Reading the interface of a minibinder against an AcrR family regulator

The binder covers a largely helical surface of its target, a DNA-binding transcriptional regulator of the AcrR family from Bacillaceae. Tyrosines, methionines and alanines lie along these helices among charged residues, and adjoining loops complete the site.

The target sequence is: MTKTKDKIIQKSIEFISKYGYANFSIGNIAKELHISKGVVNYHFPQKELLLKTIITQFYEKAATYMGEHMELNTDAKRTLESYIESNLRFVSENKTETLALTEIVLNARNEDGKLIFMDEDKAVFKPLIEMFKYGQDVDKSFRKFSPEIMARAVRSVIDNFSSVIAKGEINDVDSVINDIKAIFDKATERSN

The starting design is a 63-residue minibinder with three helices: MKELEKEFEELAEKLEKSDNKSARKFAKEAKKEEKENKGNPHALITYLIVLYFMLFVIQIIEK

Co-folded model of the target and the binder:
């Protein structure tokens, strides 16, 4: 990736996080960087390609972070706690990128008015569903419940607090992470 | 455990055949780590989480 291409990406992330998606344009980024619109279009012939690149880099970074920071040798309860912590801590360390991503996903539409970047296949829930099934059926860490409903509950809470953390509205991120872990520990625990 | 292993193998093979360089890299690293942690279901779940993030990326790119 060239130095100019990287500057276009980074400035776009900063612009979208600060001014919102509605104000974002190739022209505005060219102005911010003091380069021609033609230079921007050389690297990103369409605005959609620039947006896809931003989203791709965000999730690549998130996947790397999750792979480096999740605990590997415990039970499904600890895997769930680690999933919650790693997601929210990644956001706390990448607030500007998280704000930009949120603006893009919620506002970028095609010519038909449809959101371009909506996850229609719901891939984000699948690993949680598999973890909950394993914890219920094999390692017996979890009580019976709908794995899909619990996965959706976990993601809803993570997504909501990701927004709150990214906006800088949390003074003590560790406390919030611990409270959320405790909520789902209680919600999933077995009675004995 | 066999169900998790099957899911991992199918997803890793899908990502290794992807045109996306990062997806191929994550699939190769996940297979290496799974081999080194064989029999550990929590490692396998972690690798599935990582690989599903990459699947989501590919689905966005292919739109």
């Amino acid at each position: 990736m060239t130095k100019t291409k990287d500057k276009i990406i980074q400035k776009s992330i900063e612009f979208i996080s600060k001014y919102g998606y509605a104000n974002f344009s190739i022209g505005n980024i060219a102005k911010e960087l003091h380069i021609s619109k033609g230079v921007v279009n050389y690297h990103f012939p369409q605005k959609e390609l620039l947006l896809k690149t931003i989203i791709t880099q965000f999730y690549e970074k998130a996947a790397t972070y999750m792979g480096e920071h999740m605990e590997l040798n415990t039970d499904a309860k600890r895997t769930l706690e680690s999933y919650i912590e790693s997601n929210l801590r990644f956001v706390s360390e990448n607030k500007t990128e998280t704000l930009a991503l949120t603006e893009i996903v919620l506002n970028a539409r095609n010519e038909d008015g449809k959101l371009i970047f909506m996850d229609e296949d719901k891939a984000v829930f699948k690993p949680l569903i598999e973890m909950f099934k394993y914890g219920q059926d094999v390692d017996k860490s979890f009580r019976k419940f709908s794995p899909e409903i619990m996965a959706r509950a976990v993601r809803s809470v993570i997504d909501n607090f990701s927004s709150v953390i990214a906006k800088g509205e949390i003074n003590d991120v560790d406390s919030v992470i611990n409270d959320i872990k405790a909520i789902f520990d209680k919600a999933t625990e077995r009675s004995n | 455990m066999k169900e998790l292993e099957k899911e991992f193998e199918e997803l890793a093979e899908k990502l290794e055949k992807s045109d996306n360089k990062s997806a191929r890299k994550f699939a190769k690293e996940a297979k290496k780590e799974e081999k080194e942690n064989k029999g550990n279901p929590h490692a396998l779940i972690t690798y599935l989480i990582v690989l599903y993030f990459m699947l989501f990326v590919i689905q966005i790119i292919e739109k």

The binder's third helix supplies most of the interface, with additional contacts from the first and second. Nothing here is measured in a lab: the structures and the effect of every edit are computed predictions. Each variant is made from, and compared with, the best design so far, called the incumbent.

1. What happens when binder Asn40, in the loop before the third helix, is changed to Ser? Predicted affinity decreases, and the starting design remains the incumbent. Asn40 only grazes target Asn73, yet with the shorter serine the binder cannot be placed reliably. So faint a contact hardly explains the loss; the asparagine may help shape the turn into the helix.

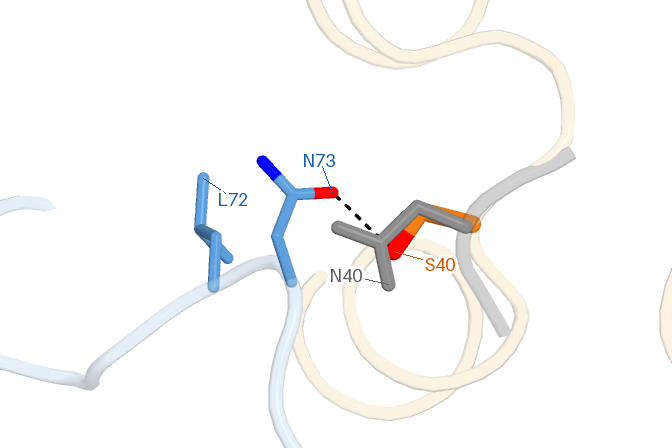
Binder Asn40 to Ser, with the old side chain in gray, the new one in orange, and target Leu72 and Asn73 in blue. Here and below, any dashes link polar atoms that lie close in one sampled model; only those that persist from model to model count as bonds in the text.

2. How does Leu48 to Val, in the binder's third helix, fare? It underperforms in silico and is dropped. Leu48 has no consistent contact with the target, and the variant's binding position is uncertain. Valine branches close to the backbone and suits helices less well than leucine, so the cost may arise within the binder's own fold.

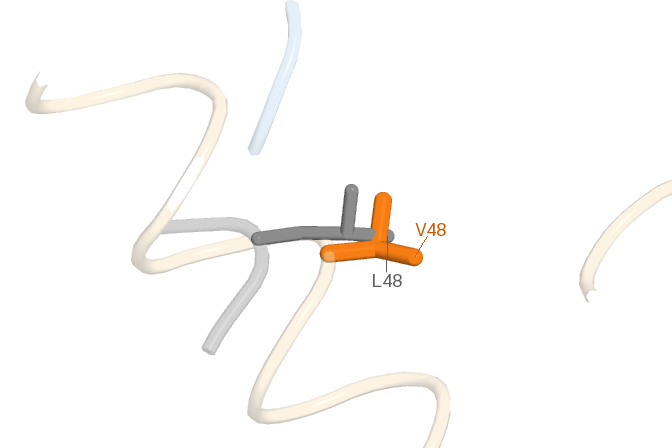
Binder Leu48 to Val, with no target residue near enough to be drawn.

3. What does Ala43 to Ile do near the start of the same helix? It is predicted to impair binding, so alanine stays. Its methyl group rests against target Leu72, whereas the isoleucine variant yields no dependable model of the complex. A larger hydrophobic group might seem a natural partner for leucine, but there may be room only for a small one.

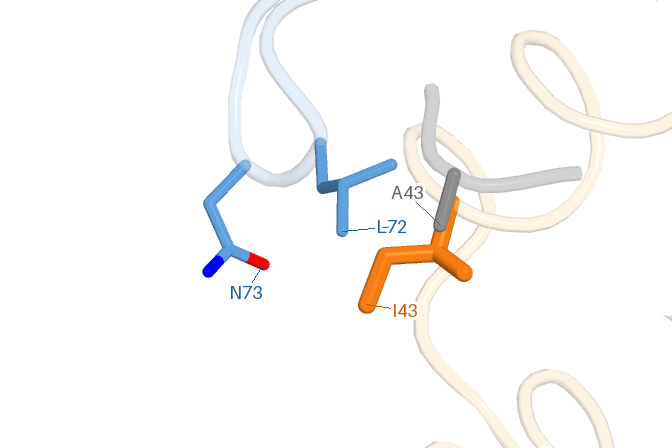
Binder Ala43 to Ile beside target Leu72 and Asn73.

4. Toward the other end of that helix, what follows from Val57 to Gln? The edit is expected to reduce affinity and is not kept. Binder Val57 lies against the ring of target Tyr59, and with glutamine the docking becomes uncertain. A flexible, polar amide is probably a poor substitute for a compact hydrocarbon on this aromatic surface.

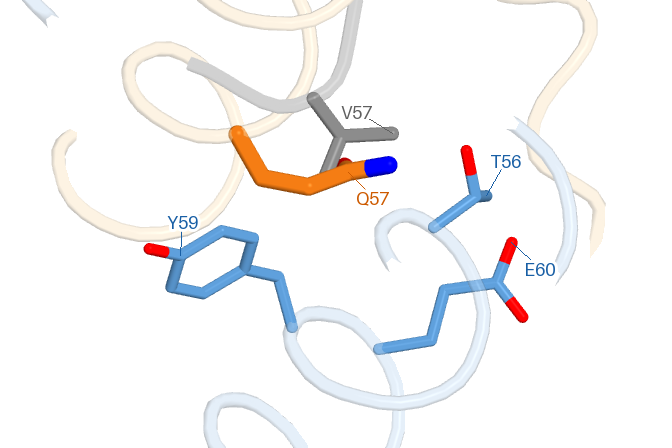
Binder Val57 to Gln with target Thr56, Tyr59 and Glu60.

5. What comes of adding a positive charge to the third helix with Gln59 to Lys? It is predicted to be tolerated, with no gain to displace the incumbent. The glutamine only brushes target Asp121 and Ala123, while lysine reaches Asp121 and forms a salt bridge. Meanwhile, the backbone of binder Ile61 loses its hydrogen bond to target Lys52. These changes may offset each other, and salt bridges exposed to water often contribute little.

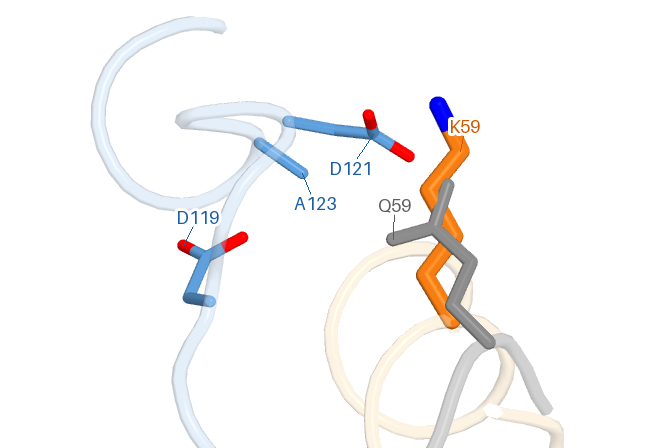
Binder Gln59 to Lys near target Asp119, Asp121 and Ala123.

6. How does the binder respond to His42 to Arg, early in the third helix? Predicted affinity falls, and histidine is retained. His42 nestles among target Thr74, Asp75, Tyr134 and Asp139, and hydrogen bonds to the backbone of Thr74. Although the aspartates could attract arginine, the variant has no clear bound arrangement. The compact shape of the histidine ring probably matters more here than a full positive charge.

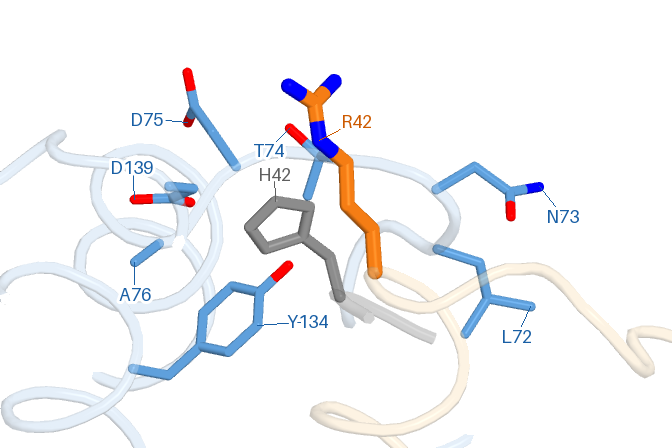
Binder His42 to Arg among target residues including Thr74, Asp75, Tyr134 and Asp139.

7. What is the effect of Tyr52 to Phe, which removes a hydroxyl midway along that helix? It is predicted to be damaging and is set aside. Binder Tyr52 leans on target Lys126 and Pro127. Phenylalanine preserves the ring, yet the complex is no longer modelled with confidence. The hydroxyl may suit this partly polar spot, but it shows no hydrogen bond to the target, so the contacts leave the result unexplained.

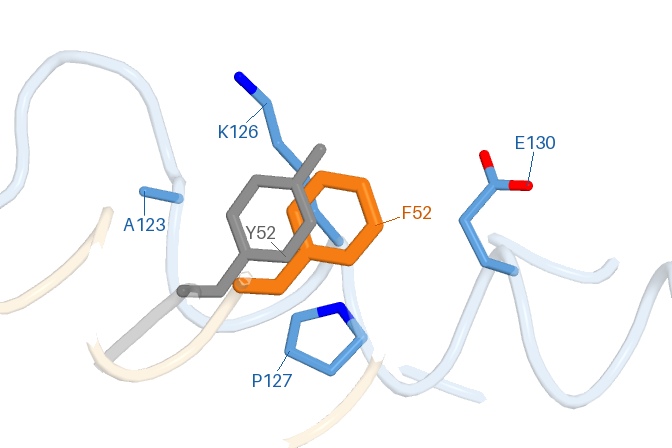
Binder Tyr52 to Phe with target Ala123, Lys126, Pro127 and Glu130.

8. What happens when the third helix loses a single carbon through Ile45 to Val? Predicted affinity is about unchanged, and the incumbent stays. Isoleucine touches target Met131 and Tyr134, while valine keeps only Tyr134. Elsewhere, binder Tyr47 gains contact with target Asn73, while binder Leu4 and Phe53 part from target Tyr134 and Ala62, respectively. The interface seems able to adjust around a smaller hydrophobic residue here.

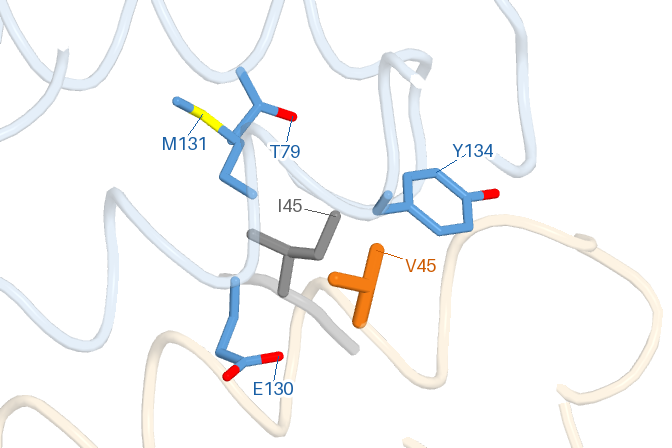
Binder Ile45 to Val facing target Thr79, Glu130, Met131 and Tyr134.

9. Back near the start of that helix, how does Ala43 to Ser fare? It underperforms the incumbent in silico and is discarded. Alanine's contact with target Leu72 gives way to a complex too uncertain to interpret. Serine is small, but it is polar and less inclined to form a helix. Together with the isoleucine result, this suggests that the position needs a side chain both small and nonpolar.

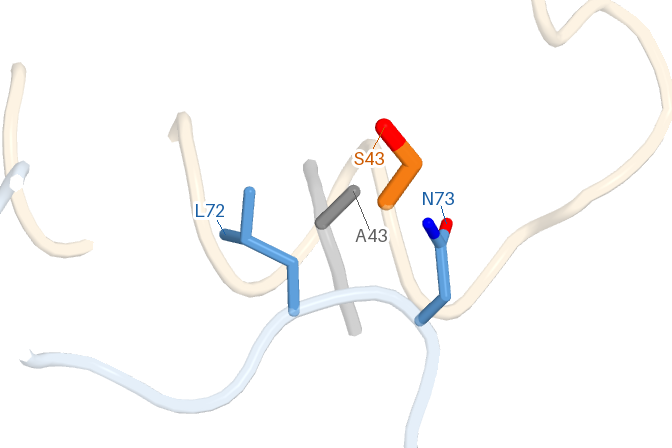
Binder Ala43 to Ser next to target Leu72 and Asn73.

10. What does Ile61 to Pro do in the binder's last helical turn? It is predicted to be tolerated, though it is not adopted. Ile61 touches target Thr56 and makes a backbone hydrogen bond to target Lys52, whereas proline merely skims target Lys52 and Ile116. Binder Val50 and Tyr52 gain contacts with target Ala63 and Ala123, respectively. However, binder Lys63 loses its hydrogen bond to the backbone of target Met118, and binder Glu3 nears the like charge of target Glu130. Proline usually disrupts helices, but so near the end there may be little to disrupt.

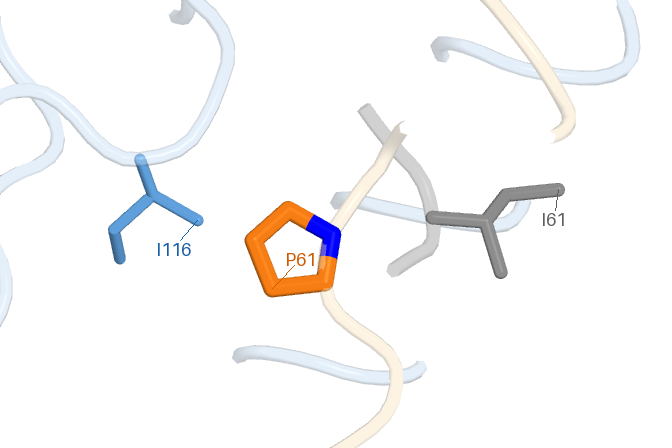
Binder Ile61 to Pro near target Ile116, with the old binder superimposed on the new pose.

11. How does Val57 to Ile, late in the third helix, compare with the incumbent? The two perform about equally in silico, so valine stays. Both side chains rest on target Tyr59. Set beside the glutamine variant, this suggests that hydrophobic character matters more at this position than a small difference in size.

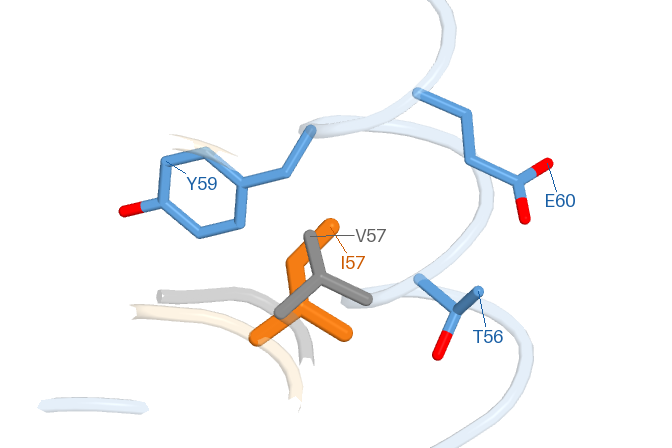
Binder Val57 to Ile alongside target Thr56, Tyr59 and Glu60.

12. In the binder's first helix, what follows from Leu4 to Gly? The edit is expected to reduce affinity and is rejected. Leu4 lies against target Tyr134, and without its side chain the binder has no well-defined placement. Glycine both removes hydrophobic surface and loosens helices, and either effect could be responsible.

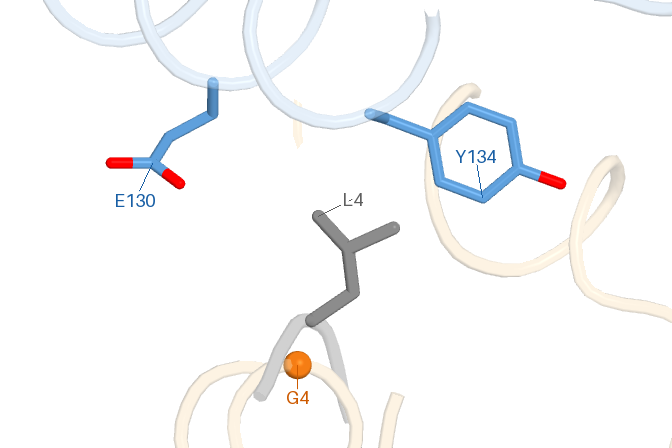
Binder Leu4 to Gly near target Glu130 and Tyr134.

13. What about Asn20 to Arg, in the loop between the binder's first two helices? It is predicted to impair binding, and asparagine remains. Asn20 makes only glancing contact with target Glu60. Arginine could in principle pair with that acid, but no trustworthy bound structure emerges. The contacts offer little explanation, though asparagine can adopt turn conformations that most residues find costly.

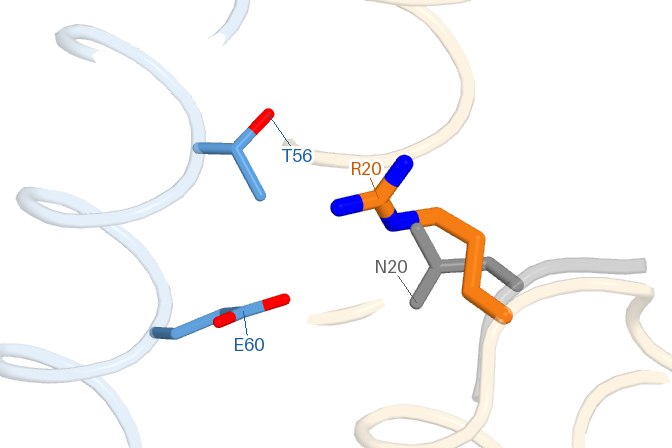
Binder Asn20 to Arg with target Thr56 and Glu60.

14. What does reversing a charge in the binder's second helix, Glu33 to Lys, bring? Predicted affinity increases, and this variant becomes the incumbent. Neither side chain makes a lasting contact with the target. Elsewhere, binder Phe26 now meets target Glu60, and binder His42 gains a hydrogen bond to target Thr79. The benefit appears indirect, perhaps arising from a changed charge balance or a small shift in how the helices sit.

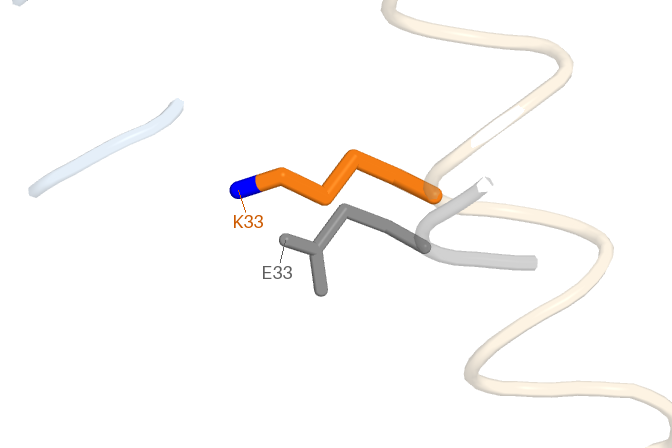
Binder Glu33 to Lys, with no target residue close enough to appear.

15. With Lys33 carried forward, how does Pro41 to Leu at the start of the binder's third helix fare? It is predicted to be severely damaging, so proline stays. Pro41 sits against target Tyr134, while the leucine variant cannot be positioned with any assurance. Proline fits well at the beginning of a helix and against aromatic rings, so it may fix the local backbone while also providing a contact.

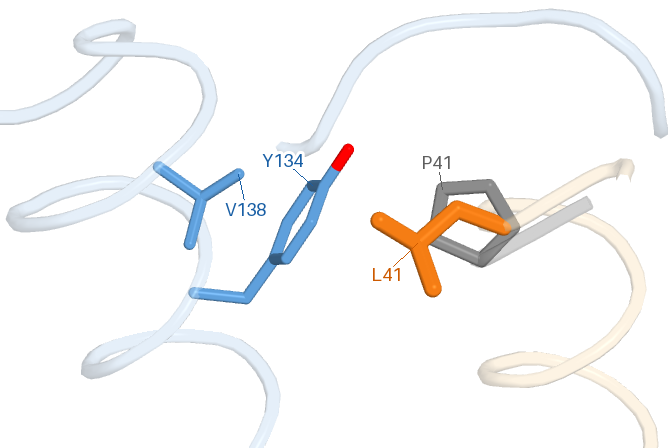
Binder Pro41 to Leu beside target Tyr134 and Val138.

16. What is the result of Ile60 to Val, near the far end of that helix? Predicted binding stays about level, and the incumbent is unchanged. Valine touches target Phe117 just as isoleucine does. A small branched hydrocarbon appears sufficient for this aromatic residue in a target loop.

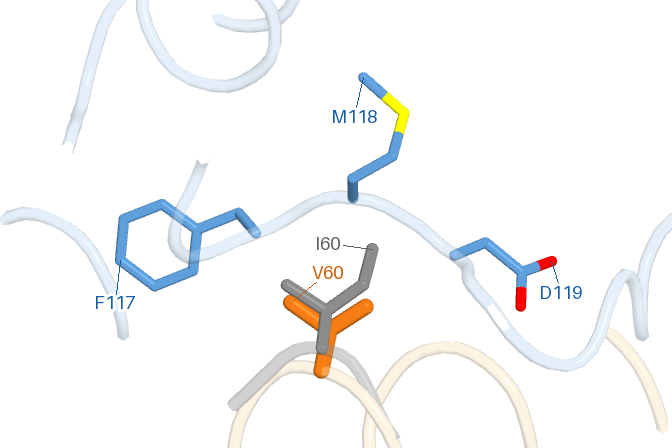
Binder Ile60 to Val with target Phe117, Met118 and Asp119.

17. In the middle of the third helix, what does Phe53 to Ile do? It is expected to enhance affinity greatly, and the variant, which retains Lys33, becomes the incumbent. The phenylalanine contacts target Ala62, Ala63 and Met66. Isoleucine keeps Ala63, gives up the others and picks up target Tyr59. A plausible reading is that the smaller, branched side chain lets the binder's helix seat better against the target's than the bulky ring does.

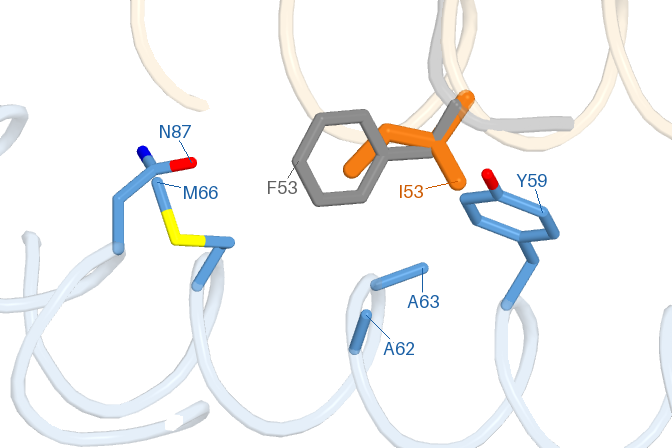
Binder Phe53 to Ile among target Tyr59, Ala62, Ala63, Met66 and Asn87.

18. On this background, how does Ile61 to Met in the binder's closing helical turn perform? It is predicted to be neutral and is not carried forward. Ile61 makes a backbone hydrogen bond to target Lys52, whereas methionine lies against target Lys52 and Thr56. Binder Met54 gains contact with target Ala63, and binder Ile60 with target Lys52 and Ile55, but binder Val57 loses target Tyr59. The contacts seem to be redistributed without a net benefit.

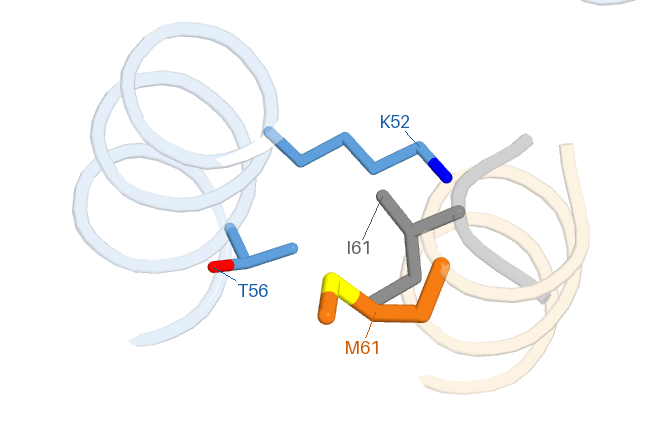
Binder Ile61 to Met near target Lys52 and Thr56.

The best design overall combines Glu33 to Lys with Phe53 to Ile. It far outperforms the starting design in silico, and its interface is modelled with confidence.

Its sequence is: MKELEKEFEELAEKLEKSDNKSARKFAKEAKKKEKENKGNPHALITYLIVLYIMLFVIQIIEK

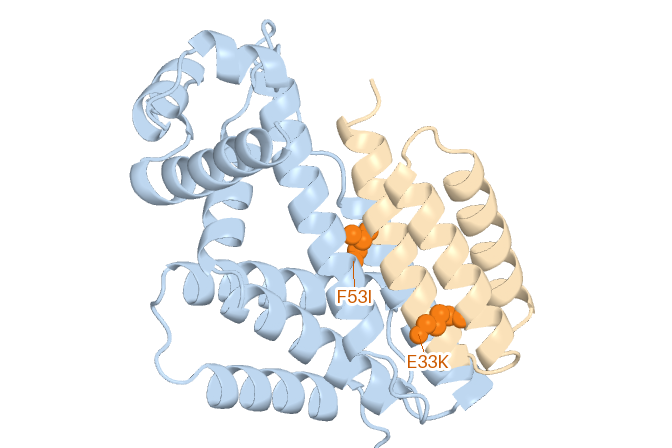
The whole final complex, with the target in pale blue, the binder in pale orange, and binder Lys33 and Ile53 as orange spheres.

Against this target, the predictions favor a long helix with a mostly hydrophobic face. At its start, they favor binder Pro41 against target Tyr134, binder His42 hydrogen bonded to target Thr79, and a small, nonpolar Ala43. Along its middle, binder Ile45, Thr46 and Ile49 cover target Met131, Met70, Tyr83 and Pro127, and binder position 52 prefers tyrosine to phenylalanine. The largest predicted gain comes from isoleucine in place of phenylalanine at binder position 53, against target Tyr59 and Ala63. Binder positions 57 and 60, facing target Tyr59 and Phe117, accept either valine or isoleucine, as does position 45, while position 61 is more permissive.

Beyond that helix, the predictions favor binder Leu4 against target Tyr134, and lysine over glutamate at binder position 33, away from the interface. Binder Ser22 and Phe26 meet target Glu60, though no variant tests them. The edits to avoid in the binder are leucine for Pro41 above all, arginine for His42, bulk or polarity at position 43, and a polar amide at position 57. The predictions also favor keeping binder Asn20, Asn40 and Leu48, since a residue with little or no target contact can still matter.